# Mutating a minibinder against a VOC family protein

The target is a VOC family protein from Alphaproteobacteria.

Target sequence: MTDWYSRPVLFVADIERSVAFYRGQLGFREDWRYDEGGERMIVQVSRQECELILSSQWPDKVGGGLVFVSLDLDLLSATRAEFERRGVEVTDGHWGYPLMIVTDPDGNQLYFPYPADDQTAV

Starting binder: GDEDEDRFIEILSKAMEQEAERRLERLREEGVKNVGYTITITIVTFRDDDGKEFNVVLASMRIFRQ

Modelled complex:
């Protein structure tokens, strides 16, 4: 029996600032961290099954991340309302289908697709 | 550059190995036998027609158990 997972890695300029954003603004939690010399080098944050790894060790890649987060419509609507209440800037976009877009402090983007309508199934 | 990429791979590998060992220890405490793991770091690089380079980075872990 085998368990698999994959996590996007997002590159950030300041781990502590990013953790504060994901936890304090987006309601993520910190799952685990890796420290060297008392400095937090890697951290995993999650909200439900959305799991992201944050790294500050590749400066040239800071802010270039793009992640799709697929939620059921009821959860997506509730999540949008929560973000708006917290003052998170939420924008609308399109990628062949409509999206909610959240951008983190470094420019990494979270795309939340609106689920496909049953009338156009498959 | 190359030094930054090598440093990133080194640190992420150590971090993922530490987390993998923590998960295996929890499985052993629950009585699960013959547990192991593999870690893969995937870096996909491509270049568009304008010469702009893109990288997609995924950290993957597989846990093997009875």
């Amino acid at each position: 029996m085998t368990d698999w997972y994959s996590r996007p890695v997002l590159f950030v300029a300041d781990i502590e600032r990013s953790v504060a954003f994901y936890r304090g603004q987006l309601g993520f939690r910190e799952d685990w961290r890796y420290d060297e010399g008392g400095e937090r080098m890697i951290v995993q944050v999650s909200r439900q099954e959305c799991e992201l790894i944050l790294s500050s060790q590749w400066p040239d890649k800071v802010g270039g991340g793009l992640v799709f987060v697929s939620l059921d419509l009821d959860l997506l609507s509730a999540t949008r309302a929560e973000f708006e209440r917290r003052g998170v800037e939420v924008t609308d976009g399109h990628w062949g289908y409509p999206l909610m877009i959240v951008t983190d402090p470094d420019g990494n983007q979270l795309y939340f697709p609106y689920p496909a309508d049953d009338q156009t199934a498959v | 550059g190359d030094e930054d990429e090598d440093r990133f791979i080194e640190i992420l590998s150590k971090a993922m190995e530490q987390e993998a060992e923590r998960r295996l220890e929890r499985l052993r405490e629950e009585g699960v036998k013959n547990v192991g793991y593999t870690i893969t770091i995937t870096i996909v690089t491509f270049r568009d027609d304008d010469g702009k380079e893109f990288n997609v980075v995924l950290a993957s872990m597989r846990i093997f158990r009875q």

Every structure and outcome here is a computational prediction, and none has been tested by experiment.

## 1. Asn55→Tyr/Leu58→Tyr/Ile63→His

In the starting binder, our first template, Asn55 rests against target Lys61, Leu58 against target Pro8, and Ile63 pairs its backbone with target Asp3. Mutating these second-strand residues is computed to be unfavorable, so the template stays. Tyr55 still meets Lys61, but Tyr58 shifts to target Ser6, and His63 has no stable partner. Loosened strand pairing may be the cost.

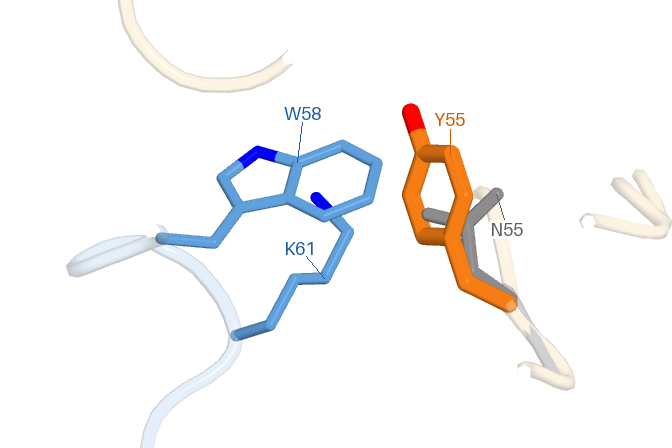
Asn55→Tyr beside target Trp58 and Lys61, with the old side chain gray, the new one orange and target residues blue. These views use one predicted model apiece and draw its polar contacts as dashes; only those that persist from model to model count as bonds in the text.

## 2. Glu5→Asn/Ile11→Trp/Arg22→Trp

On the binder's helix, Glu5 touches target Trp58, Ile11 nestles among target Tyr34, Met41, Ile42 and Gln57, and Arg22 grazes target Trp32 and Arg33. The calculation disfavors this mutant. Asn5 keeps its contact and Trp22 finds no steady one. Trp11 reaches target Glu36 but leaves Met41 and Ile42, suggesting that an indole fits this hydrophobic patch poorly.

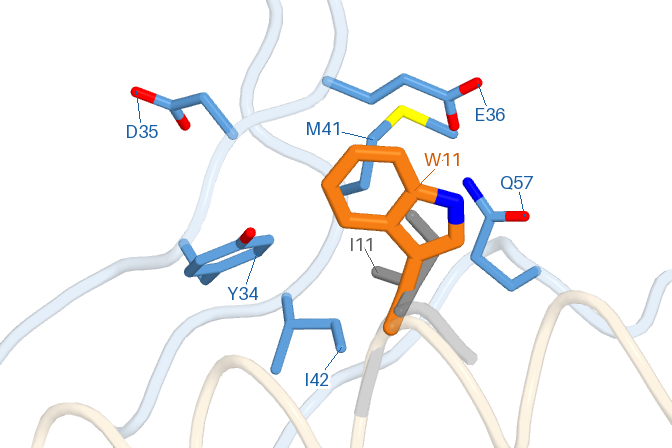
Ile11→Trp with target Tyr34, Glu36, Met41, Ile42 and Gln57.

## 3. Ile11→Val/Val57→Ile/Leu58→Ile

Binder Ile11 reaches target Met41 and its neighbors, Val57 lies on target Val9 and Phe11, and Leu58 on target Pro8. These conservative mutations are strongly disfavored by the calculation. Ile57 preserves its contacts, but Val11 falls short of Met41 and Ile58 only brushes the target strand. Thinner packing at either site could be responsible.

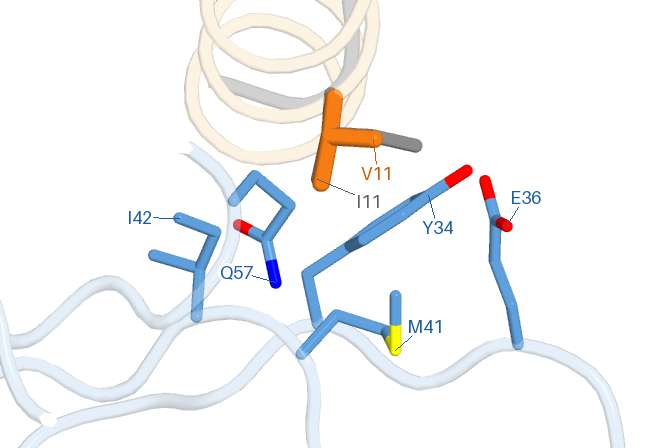
Ile11→Val with target Tyr34, Met41, Ile42 and Gln57.

## 4. Asp4→Gln/Thr40→Lys/Phe54→Tyr

Early in the binder helix, Asp4 touches target Pro59 and sits near the like charge of target Asp60. Strand residues Thr40 and Phe54 have no consistent partner. The combination is computed to be favorable and becomes the template.

Gln4 lies along target Trp58, Pro59 and Asp60 and hydrogen-bonds to the Asp60 backbone. Tyr54 picks up target Leu66, while Lys40 stays free. Trading repulsion for a hydrogen bond is a plausible gain, though the mutations are not tested separately.

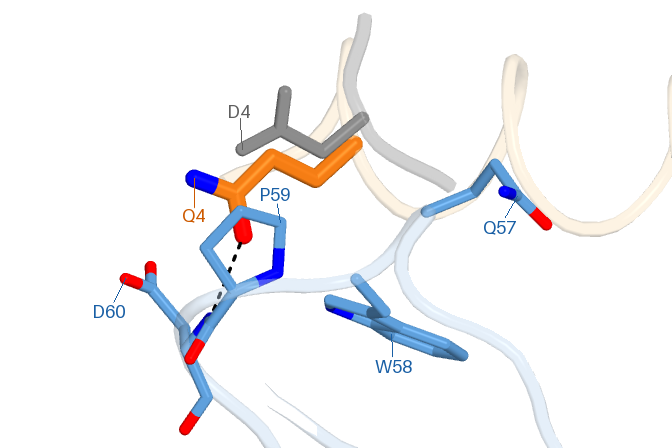
Asp4→Gln with target Gln57, Trp58, Pro59 and Asp60.

## 5. Gln4→Tyr/Lys14→Met/Leu58→Trp

Binder Gln4 holds the target Asp60 backbone, Lys14 lies on target Tyr34 and forms a salt bridge with target Glu36, and Leu58 covers target Pro8. This mutant is computed to be highly unfavorable. The binder cannot be placed reliably, so there are no new contacts to interpret. Removing polar anchors while adding bulky rings may be too disruptive.

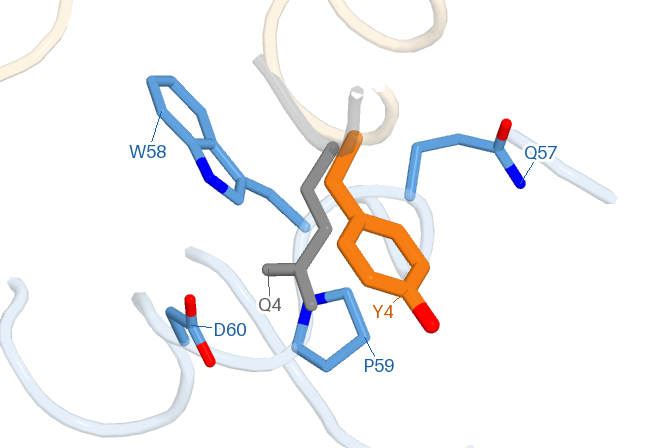
Gln4→Tyr with target Gln57 through Asp60.

## 6. Phe8→Tyr

Phe8 projects from the binder helix into a pocket of target Val9, Phe11, Ser55, Gln57 and Trp58. Adding a single hydroxyl is strongly disfavored by the calculation. Tyr8 leaves Val9, Phe11 and Ser55 and lies against target Gln57, Trp58 and Pro59, while binder Gln4 loses its hydrogen bond. The pocket probably cannot accommodate a polar tip, and the displaced ring seems to disturb the neighboring helical turn.

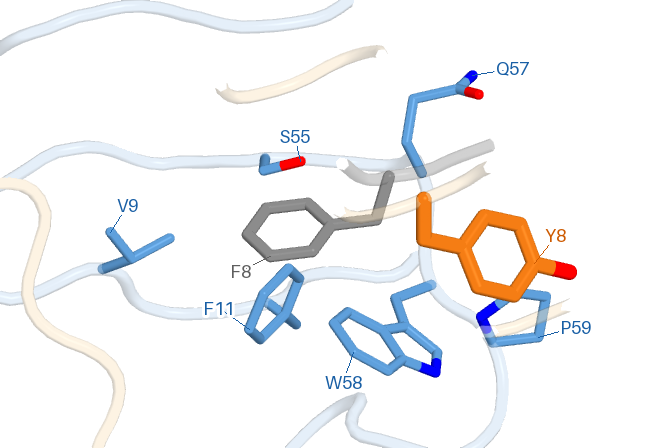
Phe8→Tyr with target Val9, Phe11, Ser55, Gln57, Trp58 and Pro59.

## 7. Gln4→Met

Binder Gln4 packs along target Trp58 to Asp60 and bonds to the Asp60 backbone. Methionine here is computed to be very unfavorable. It only skims target Gln57, Trp58 and Pro59. The two side chains are similar in size, so glutamine's value likely lies in its hydrogen-bonding amide.

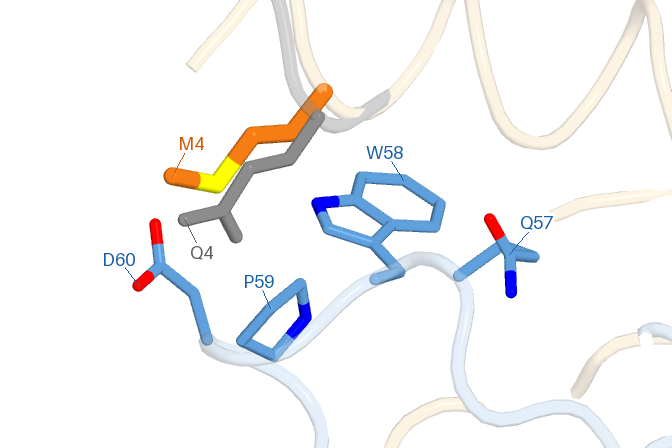
Gln4→Met with target Gln57 through Asp60.

## 8. Leu58→Ser

Leu58, on the binder's second strand, rests on target Pro8. The calculation disfavors serine in this template. Ser58 hydrogen-bonds to target Ser6, but further away binder Phe46 loses target Trp95 and binder Tyr54 loses target Leu66. In this setting the new bond apparently does not repay the lost packing.

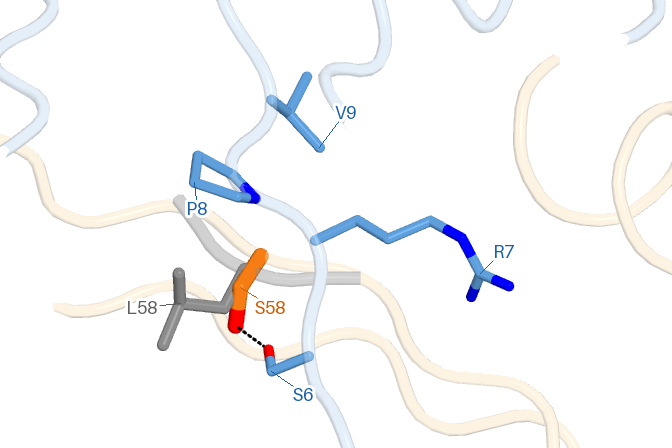
Leu58→Ser with target Ser6, Arg7, Pro8 and Val9.

## 9. Gln4→Glu/Tyr54→Leu/Asn55→Lys/Leu58→Tyr

In the template, Gln4 bonds to the target backbone at Asp60, and Asn55 does so at Lys61 and Gly64. Binder Tyr54 and Leu58 touch target Leu66 and Pro8, respectively. Together the mutations are computed to be strongly unfavorable. Glu4 puts a negative charge beside Asp60, Leu54 disengages, and Lys55 loses the hydrogen bonds, although Tyr58 lies along target Ser6 to Pro8. Losing both amides is a likely part of the penalty.

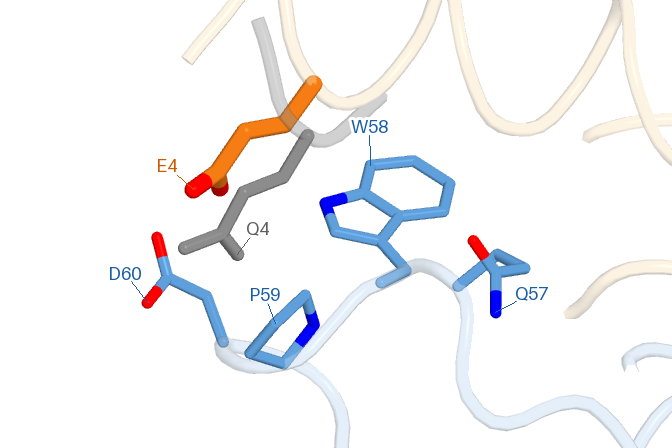
Gln4→Glu with target Gln57 through Asp60.

## 10. Gly1→Ser

The binder's N-terminal glycine hardly reaches target Trp58 and Asp60. Serine is computed to be about neutral and is not kept. It makes a backbone hydrogen bond to Asp60, perhaps worth little at a chain end that is likely mobile.

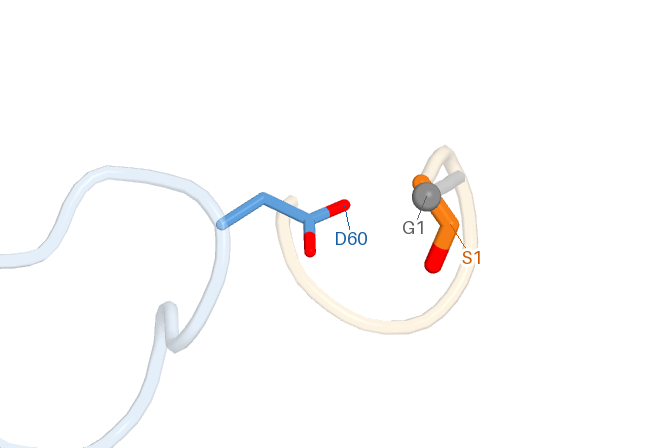
Gly1→Ser with target Asp60.

## 11. Ile11→Asp/Lys40→Met/Asn55→Asp/Ala59→Glu

Binder Ile11 fills the patch around target Ile42, Lys40 is free, Asn55 bonds to target Lys61 and Gly64, and Ala59 pairs with the target Arg7 backbone. The calculation disfavors this set by a wide margin.

Asp55 and Glu59 gain salt bridges to Lys61 and Arg7, and Met40 stays free. Asp11, however, gives up the hydrophobic patch and sits near target Glu36, which loses its salt bridges to binder Arg7 and Lys14. The damage along the helix probably outweighs the new ion pairs.

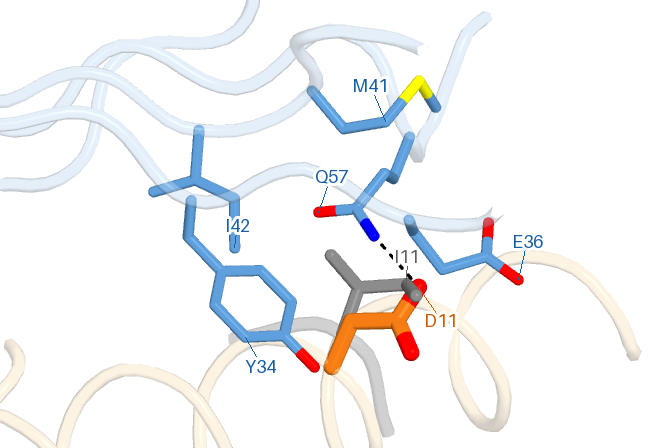
Ile11→Asp with target Tyr34, Glu36, Met41, Ile42 and Gln57.

## 12. Phe8→Tyr/Glu19→Gln/Arg62→Lys

Binder Phe8 occupies the pocket at target Val9 and Phe11, Glu19 leans on target Trp32, and Arg62 on target Thr2 and Trp4. The mutant is computed to be unfavorable. Gln19 and Lys62 keep those contacts, while Tyr8 again shifts toward target Pro59 and binder Gln4 loses its hold. Tyrosine is the likely cause, given its effect alone, despite a new backbone bond to target Gln57.

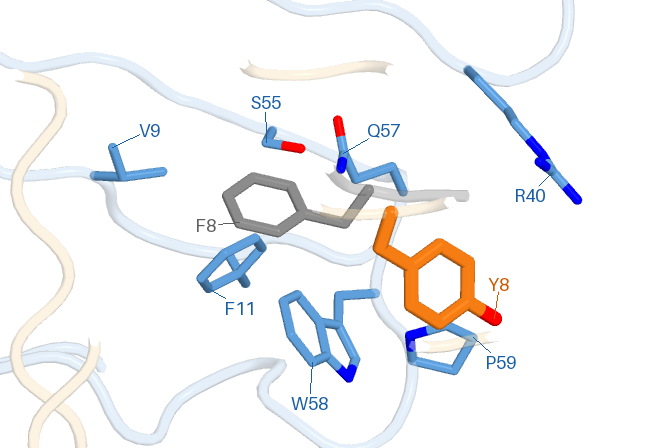
Phe8→Tyr with target Val9, Phe11, Gln57, Trp58 and Pro59.

## 13. Met61→Thr

Met61, on the binder's second strand, lies against target Tyr5 and pairs with its backbone. Threonine is favored by the calculation, and this mutant becomes the template. Thr61 keeps both interactions and adds a hydrogen bond to target Arg7. On the helix, Glu19 now bonds to target Tyr5 and Ala15 meets target Trp32. A small, β-branched residue suits a strand, and may also let the helix settle closer.

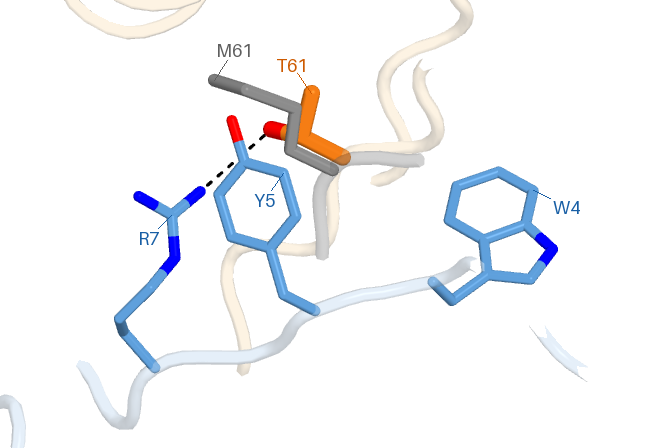
Met61→Thr with target Trp4, Tyr5 and Arg7.

## 14. Asp49→Pro

Asp49 sits in a binder loop with no lasting target contact. The calculation is essentially indifferent to proline, and the template stands. Pro49 does not engage the target either, which probably explains the lack of effect.

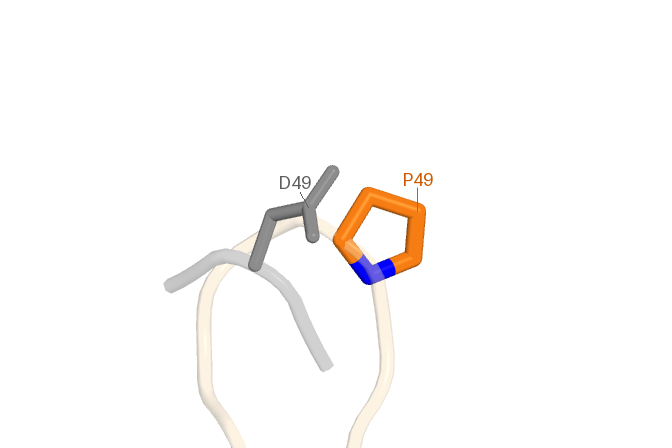
Asp49→Pro, with no target residue close enough to draw.

## 15. Gly1→Ser

In the Thr61 template, Gly1 has no steady partner. Serine is once more computed to be neutral and is left out. Its backbone bond to target Asp60 reappears. Binder Ile63 and Arg65 gain backbone pairing while contacts with target Trp4 are lost, so the changes may cancel.

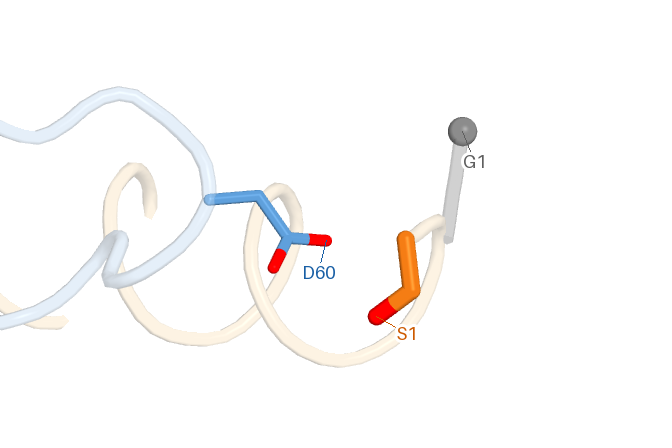
Gly1→Ser near target Asp60, with the old binder laid onto the new pose.

## 16. Gly1→Ser/Phe46→Glu/Asp49→Pro/Leu58→Ser

Binder Gly1 and Asp49 are free, Phe46 on the first strand grazes target Trp95, and Leu58 rests on target Pro8. This combination is computed to be favorable, and all four mutations enter the template.

Ser1 bonds through its backbone to target Asp60, Glu46 has no stable contact, and Ser58 only brushes the target strand. Binder Pro49 and Asp48 now lie against Trp95, and binder Leu12 reaches target Ile42. Singly, Ser1 and Pro49 are neutral and Ser58 is disfavored in an earlier template, while Glu46 is untested. The gain may therefore come from Glu46 or from the mutations jointly reseating the loop.

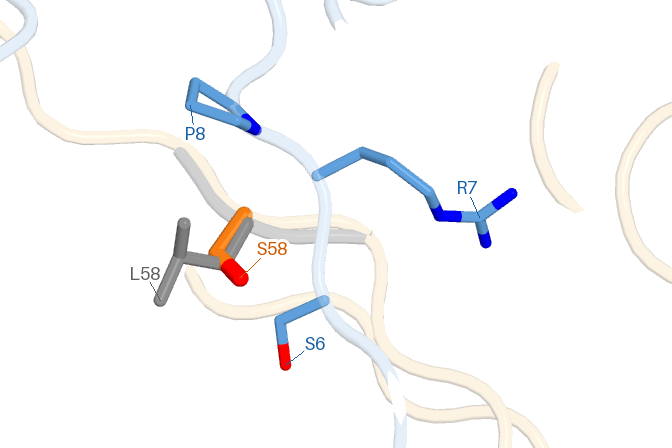
Leu58→Ser with target Ser6, Arg7 and Pro8.

## 17. Asp48→Lys

Asp48 ends the binder's first strand and touches target Trp95. Reversing its charge is computed to make little difference, so aspartate stays. Lys48 retains Trp95, reaches target Leu66 and hydrogen-bonds to target Gln109. Those gains may be offset as binder Leu12 loses target Ile42 and binder Thr61 loses its bond to target Arg7.

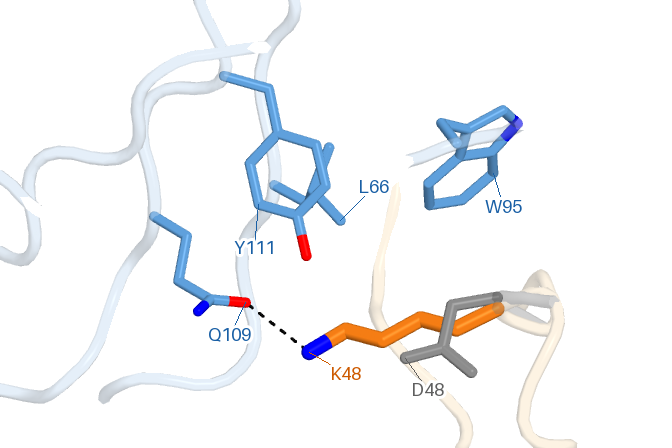
Asp48→Lys with target Leu66, Trp95, Gln109 and Tyr111.

## 18. Gln4→Asp/Lys40→Thr/Pro49→Asp/Thr61→Met

Binder Gln4 and Thr61 hydrogen-bond to target Asp60 and Arg7, respectively, Pro49 lies on target Trp95, and Lys40 is free. Restoring the starting residues is heavily disfavored by the calculation. Asp4 again faces a like charge, Asp49 leaves Trp95, Met61 keeps only its backbone pairing with target Tyr5, and Thr40 remains free. The losses at positions 4, 49 and 61 could all contribute.

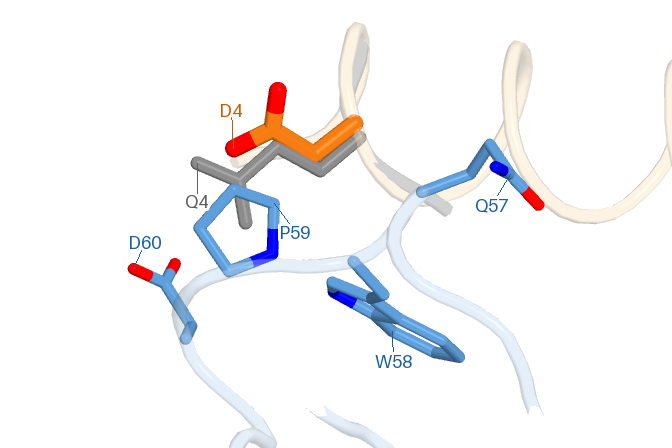
Gln4→Asp with target Gln57 through Asp60.

## The best design and what the target wants

Mutant 16 is the best design, computed to be far more favorable than the start, with a confidently predicted interface. It carries Gly1→Ser/Asp4→Gln/Thr40→Lys/Phe46→Glu/Asp49→Pro/Phe54→Tyr/Leu58→Ser/Met61→Thr.

Final sequence: SDEQEDRFIEILSKAMEQEAERRLERLREEGVKNVGYTIKITIVTERDPDGKEYNVVSASTRIFRQ

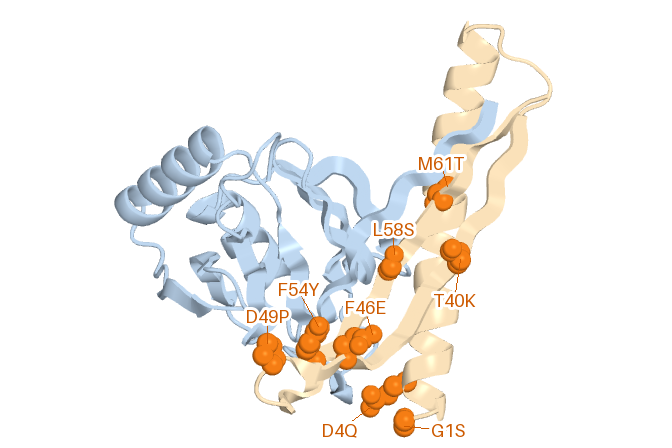
The final complex, with the target pale blue, the binder pale orange and side chains that differ from the start as orange spheres.

On the binder helix, the predictions favor a neutral amide at position 4 to bond to the target Asp60 backbone, and phenylalanine at 8 for the pocket at target Val9 and Phe11. Single mutations support both. Isoleucine appears preferable at 11, against target Tyr34, Met41 and Ile42, though that evidence comes from combined mutations. Beside it, binder Arg7 and Lys14 supply positive charge for target Glu36.

On the second strand, the predictions favor backbone pairing with target Asp3, Tyr5, Arg7 and Val9, and threonine at binder position 61. The best design also keeps Asn55 bonded to the target backbone around Gly64, and covers target Trp95 with Asp48, Pro49 and Tyr54. Whether binder position 58 is better as leucine or serine seems to depend on context.

The calculations argue against acids or methionine at binder position 4 and tyrosine at 8. Less directly, they also discourage a bulkier, shorter or charged residue at 11 and an aromatic ring at 58.